The target is a rhodanese-like domain-containing protein from Kineosporia.

Target sequence: MPTSTPMRPHELGRRLDVGEWVFDVRDPRSFAEEHLYGTVNVTVPQLTHLVGVLPAGAPFSVIGGTAHELDEALDRLAVLGLTPRETAVGRPADLGPALATYPRVTFRDLVRARRETNSRQDPAGRGWDDEPVRRAVVVDARDAAEYARGHLRGAVHAPLRPGTSMIREGLPGRIRRPLRKTLPLPTAGTRLWVHCADGTRASVAAGLLERAGHEVAWLDDDLETACRDGVLRLTSLF

Starting minibinder sequence: SELFDKIFDKLKKDDIEKFGEISSMKNIAANENGYDFDNEMSDEDAKELAEKMLKKFKKTDAGKILKKLIEKIEKQ

A model of the two together, with the target as the first chain:
Amino acid sequence: MPTSTPMRPHELGRRLDVGEWVFDVRDPRSFAEEHLYGTVNVTVPQLTHLVGVLPAGAPFSVIGGTAHELDEALDRLAVLGLTPRETAVGRPADLGPALATYPRVTFRDLVRARRETNSRQDPAGRGWDDEPVRRAVVVDARDAAEYARGHLRGAVHAPLRPGTSMIREGLPGRIRRPLRKTLPLPTAGTRLWVHCADGTRASVAAGLLERAGHEVAWLDDDLETACRDGVLRLTSLF
Amino acid sequence: SELFDKIFDKLKKDDIEKFGEISSMKNIAANENGYDFDNEMSDEDAKELAEKMLKKFKKTDAGKILKKLIEKIEKQ
Repeated sequence: MPTSTPMRPHELGRRLDVGEWVFDVRDPRSFAEEHLYGTVNVTVPQLTHLVGVLPAGAPFSVIGGTAHELDEALDRLAVLGLTPRETAVGRPADLGPALATYPRVTFRDLVRARRETNSRQDPAGRGWDDEPVRRAVVVDARDAAEYARGHLRGAVHAPLRPGTSMIREGLPGRIRRPLRKTLPLPTAGTRLWVHCADGTRASVAAGLLERAGHEVAWLDDDLETACRDGVLRLTSLF
Repeated sequence: SELFDKIFDKLKKDDIEKFGEISSMKNIAANENGYDFDNEMSDEDAKELAEKMLKKFKKTDAGKILKKLIEKIEKQ
């Protein structure tokens, strides 16, 4: 019978500060609206990704929005052979002070943002309203075969697999260090627009990238539909 | 660009994981240097970008693979 200890609110913040893994199993749209900074959104169906993300034996904690949601997550984790160190139930604001949000966006929003960036890439790096222009870098969280068949021009490939140079998990004995950068881009002036086929894998990747220190936007949108509707086109070579 | 088309066509055929890694290296370097992703890159810009990729990633396994591919392509 696996066991876990209910976590007091101050303990969760401390664990996040030292770089321990905390997974939030709430709905990705609720996560994007409000979450504890440094947590990673992983819904119950996506918990299998933790097998590939976590080093064996790495401690982690799990947050649910409701007791029922947490119980579903714990049942799924038990099937996967994973036992969280601690658990918590509640809204992010009740669980800790370091709240974060990131935009929930569409592919139509991305195309607009890229056009604005291109039209405003003058030597000054400023938009027409004097606001700093934030570079939009596309991150594709789909698998290698999907990416190779066709991807957005300029997309950085960051699949949810261990061992890639783009996304790396912490190692046992190194958990208290900040997570090493998975993308060698500077964080200043850049926002990562994270997508997959339908947004579900991208919700996990967005959390991983934010935890790694990146500013993100989550593409909660269907890639195939965007292509069919003529919003964007994919390239298979460049 | 003819250079990158040859590189990525070979990688797609031979090593799909390295296709993604080297494409990502290209796109990271391109973004750092302000290249426009909505327009096709000229052959001259492609050569310049490839040099920047090799400089930035020279110590990585993927960077070493990229170097060998470029050398093979340029040797014909």

All structures and binding effects described here came from computation rather than measurement.

The first variant was K12Y+S24I. The binder's Lys12 had hydrogen-bonded to the target's Ala148 and Ser236, while its Ser24 lay against Val156 and bonded to the backbone of His157. The pair was predicted to destabilize the complex severely. No reliable pose emerged, perhaps because bulky replacements could not reproduce those polar contacts.

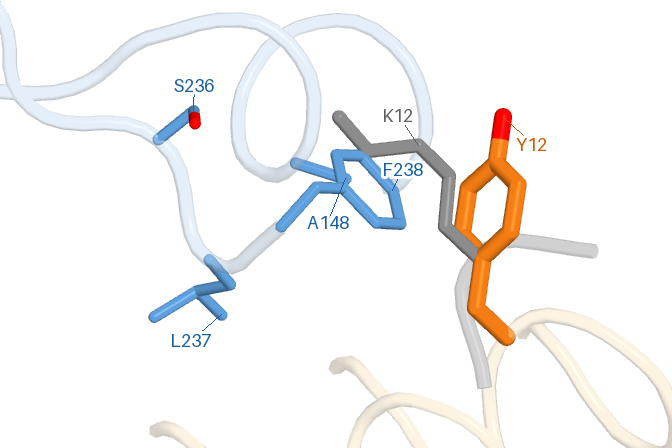
K12Y near the target's Ala148 and Ser236, with the old side chain gray, the new one orange and target residues blue. Only one of the repeated predictions is pictured each time, with dashes for its possible hydrogen bonds; a bond that most other predictions lack is treated as absent in the text.

N27Q+F57Y changed an asparagine bonded to the target backbone at Gly154 and Ala155, and a phenylalanine resting on the target's Pro184. By the model, this variant was far less likely to bind and had no dependable placement. Glutamine may have overreached the backbone groups, or tyrosine's hydroxyl may have suited a nonpolar contact poorly.

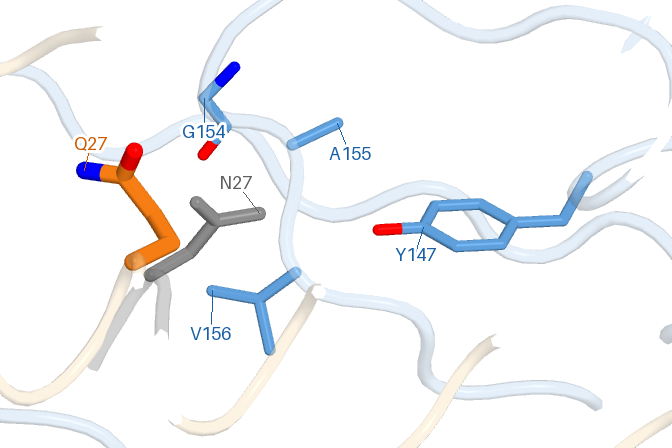
N27Q beside the target's Gly154 and Ala155.

F4E+F19H replaced two aromatic rings, which had touched the target's Phe238 (from position 4) and Tyr147, Ala148 and His151 (from position 19). The result was a predicted loss. The binder shifted, Glu4 made no lasting contact and His19 met Phe238 instead. Polar side chains probably covered these surfaces less well.

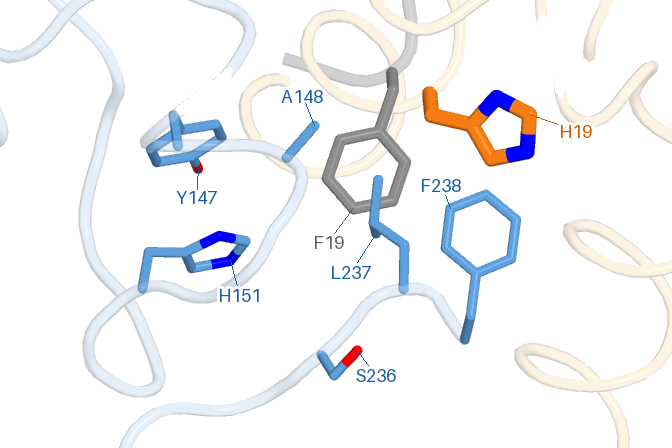
F19H with the target's Tyr147, Ala148, His151 and Phe238.

In E17Y+N31D, the original glutamate had only grazed the target's Ala144, and the asparagine had leaned on Val137. Predicted binding was essentially unchanged, so the starting design was kept. Tyr17 settled against Ala144 and Asp31 formed a salt bridge with the target's Arg135, apparently without net benefit.

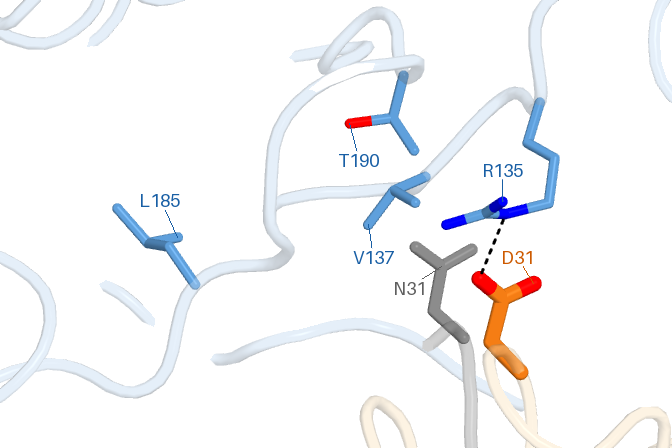
N31D near the target's Arg135 and Val137.

F4V+F37Q+D38S altered the binder's contact with Phe238 and two of its loop residues. Phe37 had touched the target's Gly154 and made a backbone hydrogen bond to Arg153, while Asp38 brushed Asn118. The variant was expected to be a much weaker binder. Ser38 bonded to Asn118, but the Arg153 bond vanished and the shifted pose pulled the binder's Ile16 off Ala144 and Ala148, which may have outweighed that addition.

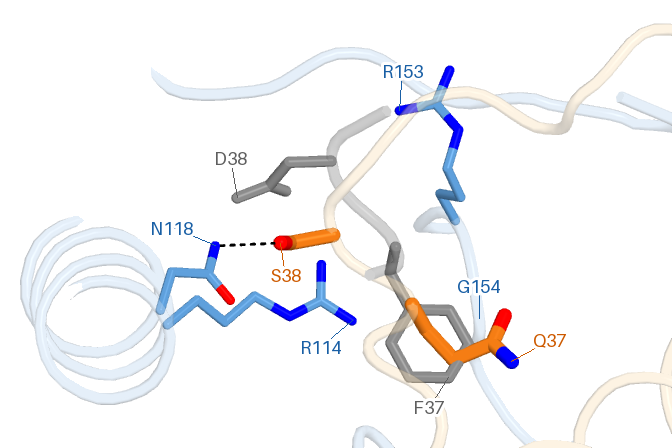
F37Q and D38S near the target's Asn118, Arg153 and Gly154.

K12L+K26A removed the lysine bonded to the target's Ala148 and Ser236 and another lying against Phe238. It was a poorer predicted binder. Ala26 still touched Phe238, but Leu12 hardly reached Ala148, and the binder's Asn27 lost its bond to Gly154. In this setting, little seemed to replace the lost hydrogen bonds.

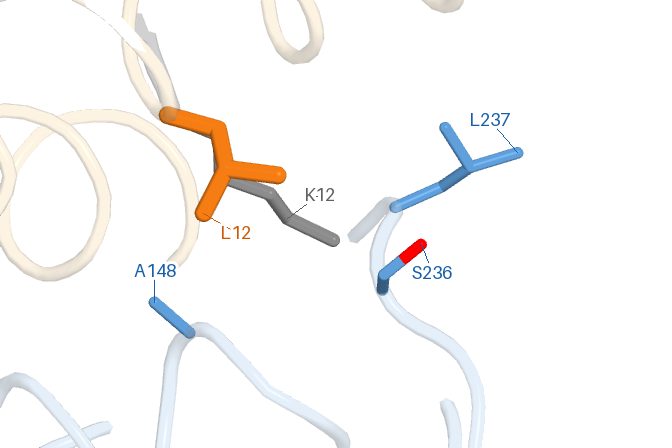
K12L beside the target's Ala148 and Ser236.

E17R+I28T+D36Y combined changes at two marginal contacts, with the target's Ala144 and Asn118, with replacement of the isoleucine covering Val156 and Pro184. A large predicted loss followed, with no trustworthy pose. Putting a smaller, polar threonine on that hydrophobic patch was a plausible cause, though it was not tested alone.

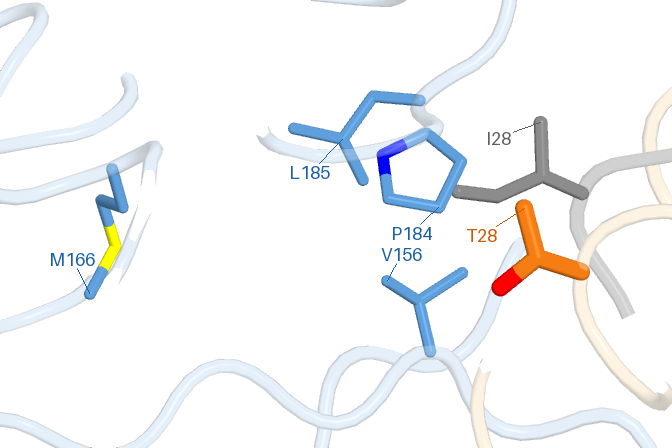
I28T with the target's Val156 and Pro184.

Next came D5N+I16G+F37L. The binder's Asp5 had skimmed the target's Leu237, Ile16 had spanned Ala144, Ala145 and Ala148, and Phe37 had met Arg153 and Gly154. The model made binding far less likely and could not place the binder with confidence. Glycine may have both uncovered the alanine patch and loosened the binder's second helix.

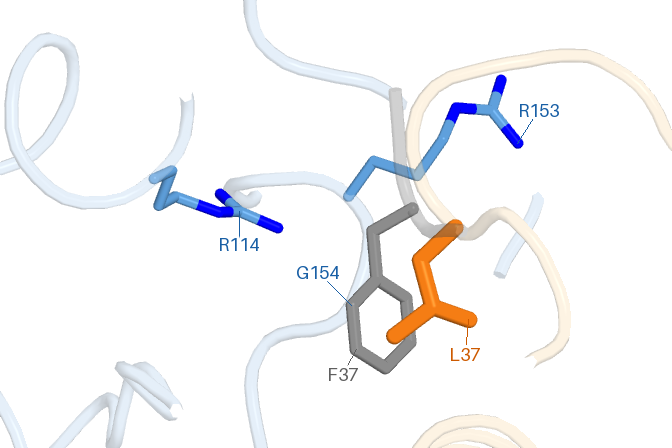
F37L near the target's Arg153 and Gly154.

D38I+K56M exchanged charged residues that had only lightly touched the target's Asn118 and Pro184, respectively. It was predicted to destabilize the complex greatly, leaving no convincing pose. Such faint original contacts did not explain the result.

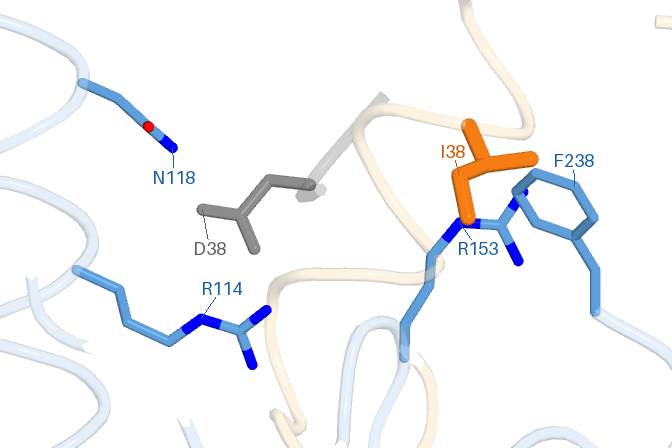
D38I laid onto the earlier design's pose, near the target's Asn118 and Arg153.

S23L+F37I replaced the serine hydrogen-bonded to the target's Tyr147 and the loop phenylalanine beside Arg153 and Gly154. This was a much poorer predicted binder. In a shifted pose, Leu23 touched Tyr147, His151 and Leu237, while Ile37 moved to Arg114. The added nonpolar contact apparently could not make up for the lost hydrogen bonds and displaced packing.

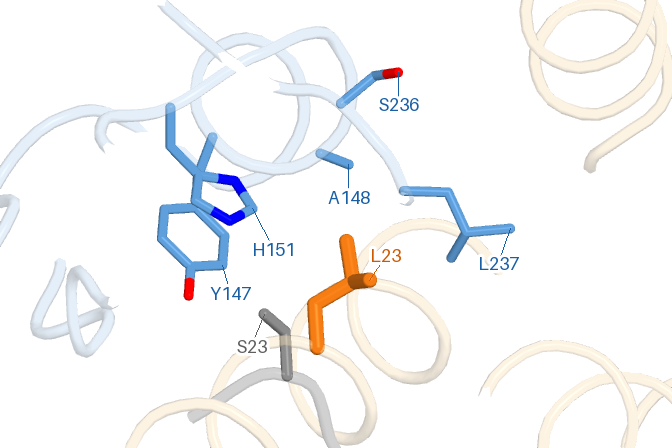
S23L among the target's Tyr147, His151 and Leu237.

S23N+F37P changed the same two residues, with their links to Tyr147, Arg153 and Gly154. It was predicted to stabilize the complex and became the best design so far. The pose shifted, with Asn23 bonding to the target's Tyr147 and His151 and touching Phe238, and Pro37 resting on Arg153. The amide may have bridged polar groups that serine could not, and proline may have stiffened the loop, but their contributions were not separated.

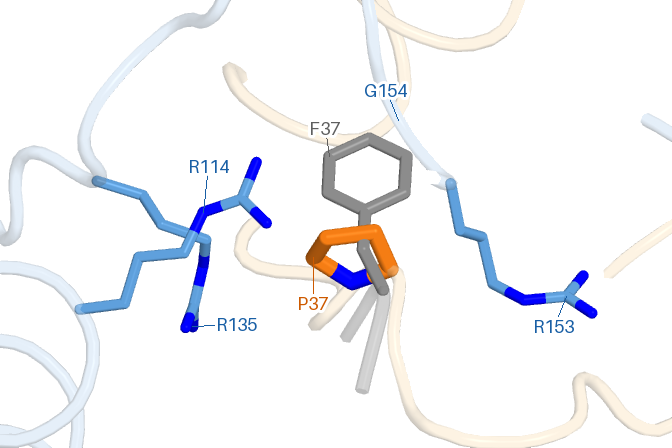
F37P beside the target's Arg135, Arg153 and Gly154.

On this new background, F4V+E21D+S24Q altered the binder's contact with Phe238, a glancing one with Pro184, and the serine at Val156 and His157. The variant was expected to be a far weaker binder, and its pose was unresolved. Glutamine may have been too long to fit where serine reached the target backbone.

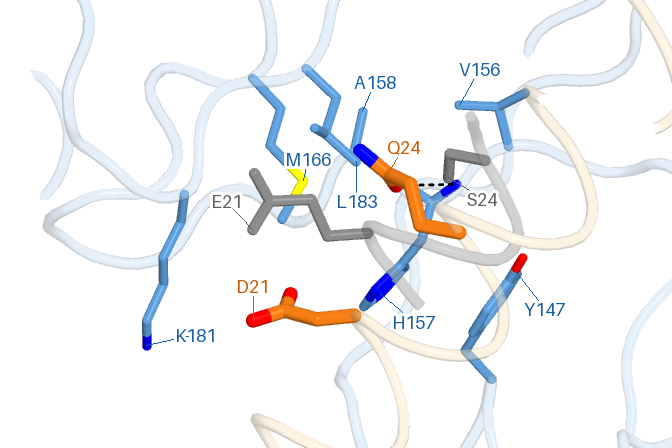
S24Q and E21D near the target's Val156, His157 and Lys181.

K10I+S24T paired a change at a lysine with no persistent target contact with another at the serine bonded to His157. The predicted loss was large, and no credible pose was found. Threonine retains a hydroxyl, so its extra methyl may have crowded the site, although an effect of Ile10 on the binder's fold could not be excluded.

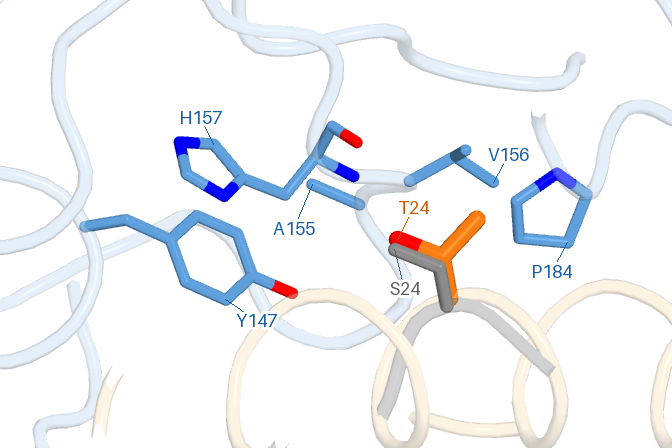
S24T laid onto the earlier design's pose, beside the target's Val156 and His157.

K12L+K26A+E51K revisited the lysines at the target's Ala148, Ser236 and Phe238, and also changed a glutamate with no regular target contact. It gave a predicted gain and became the best design so far. Leu12 now sat against Ala148, Ala26 stayed on Phe238, and the binder's Asn23 and Asn27 both gained bonds to the Phe238 backbone. Trimming position 26 may have made room for those bonds. Since the same two lysine mutations had fared worse earlier, the difference presumably lay in the Asn23 and Pro37 background, in Lys51 (which stayed clear of the target), or in both.

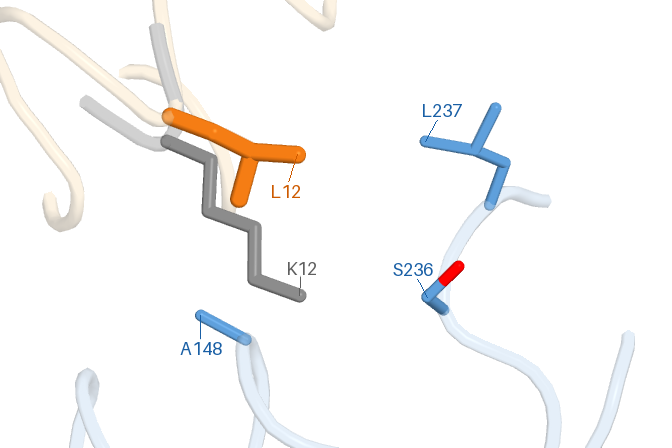
K12L with the target's Ala148, Ser236 and Leu237.

N23S+K59E restored serine in place of the asparagine bonded to the target's Tyr147, His151 and Phe238, and reversed a charge lacking any stable target contact. By the model, it was much less likely to bind than the best design so far. Ser23 held only Tyr147, while the binder's Leu12 left Ala148 and Asn27 lost its Gly154 bond. This suggested that Asn23 organized its neighbors, though Glu59 may have contributed to the loss.

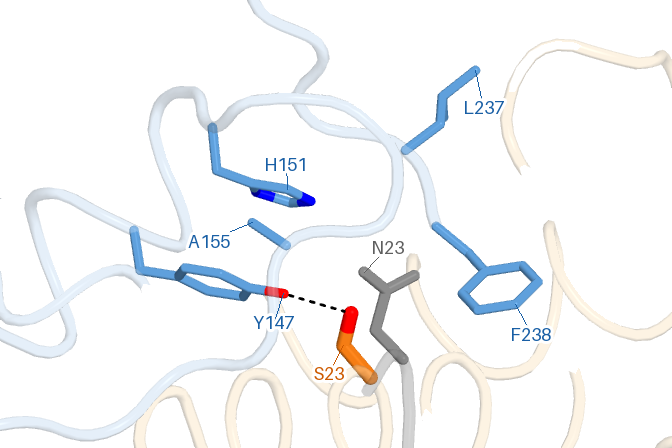
N23S near the target's Tyr147, His151 and Phe238.

S24N+M25Y+L49A changed the serine at the target's His157, a methionine on Pro184 and a leucine on Trp128. It was predicted to be strongly destabilizing and yielded no well-defined pose. Crowding at positions 24 and 25, or thinner packing at 49, could have been responsible.

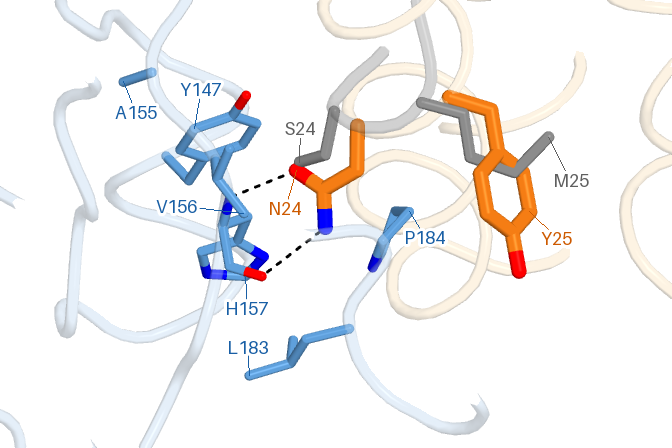
S24N and M25Y near the target's Val156, His157 and Pro184.

I16Y+F19Q+M41H replaced the binder's hydrophobic contacts with, respectively, the alanine patch, the surface around Tyr147 and His151, and Phe238. The variant was expected to bind far more weakly. Tyr16 and His41 kept their predecessors' partners, but Gln19 scarcely reached Ala148, and in the shifted pose the binder's Asn23 lost its Tyr147 bond. Losing the ring at 19 may have left that surface poorly filled.

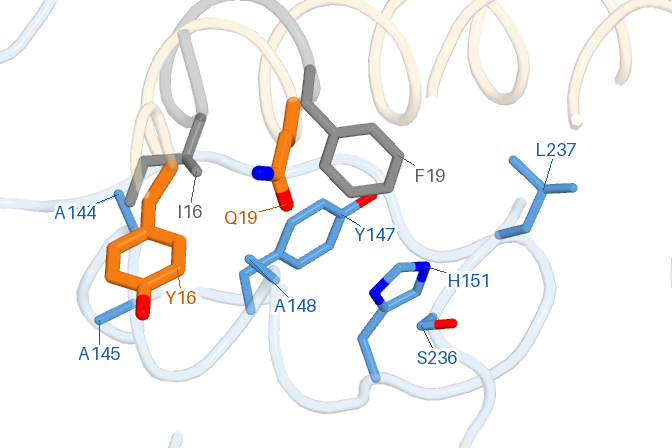
I16Y and F19Q near the target's Ala144, Ala145, Tyr147 and Ala148.

The best design overall carried K12L+S23N+K26A+F37P+E51K. It was a better predicted binder than the starting design, with a confidently modelled interface.

Final sequence: SELFDKIFDKLLKDDIEKFGEINSMANIAANENGYDPDNEMSDEDAKELAKKMLKKFKKTDAGKILKKLIEKIEKQ

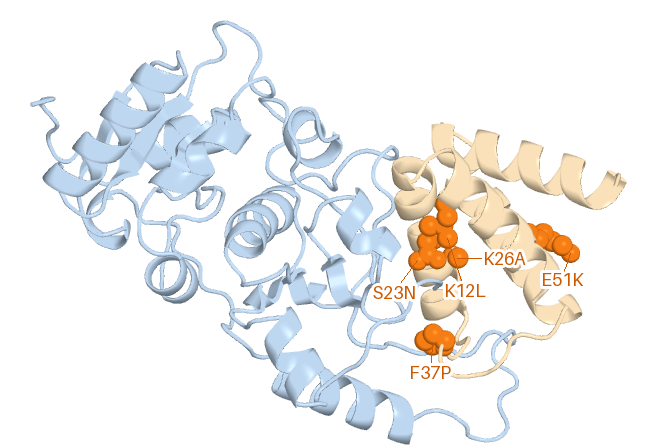
The whole final complex, with the target pale blue, the binder pale orange and the side chains that differ from the start as orange spheres.

The predictions favored a binder whose second helix laid hydrogen-bonding residues between hydrophobic anchors, although every variant combined mutations and single-position preferences remained inferences. The polar center wanted compact side chains: Asn23 for the target's Tyr147, His151 and Phe238, Ser24 for the His157 backbone, and Asn27 for the backbone at Gly154, Ala155 and Phe238. Around it, the model favored nonpolar residues, with Ile16 on the alanine patch, Phe19 across Tyr147 and His151, Ile28 on Val156 and Pro184, and Phe4, Phe8 and Met41 around Phe238. The binder's Leu12 and small Ala26 were favored only in the company of Asn23, Pro37 and Lys51. At the edge, Pro37 lay against the target's Arg135 and Arg153, which formed salt bridges with the binder's Asp36 and Asp38.

The predictions argued against enlarging Ser24, since every variant that did so lost its pose, and against making the hydrophobic anchors smaller or more polar. They also gave little reason to treat lightly contacting positions as free to change, or to assume that an extra contact would strengthen binding.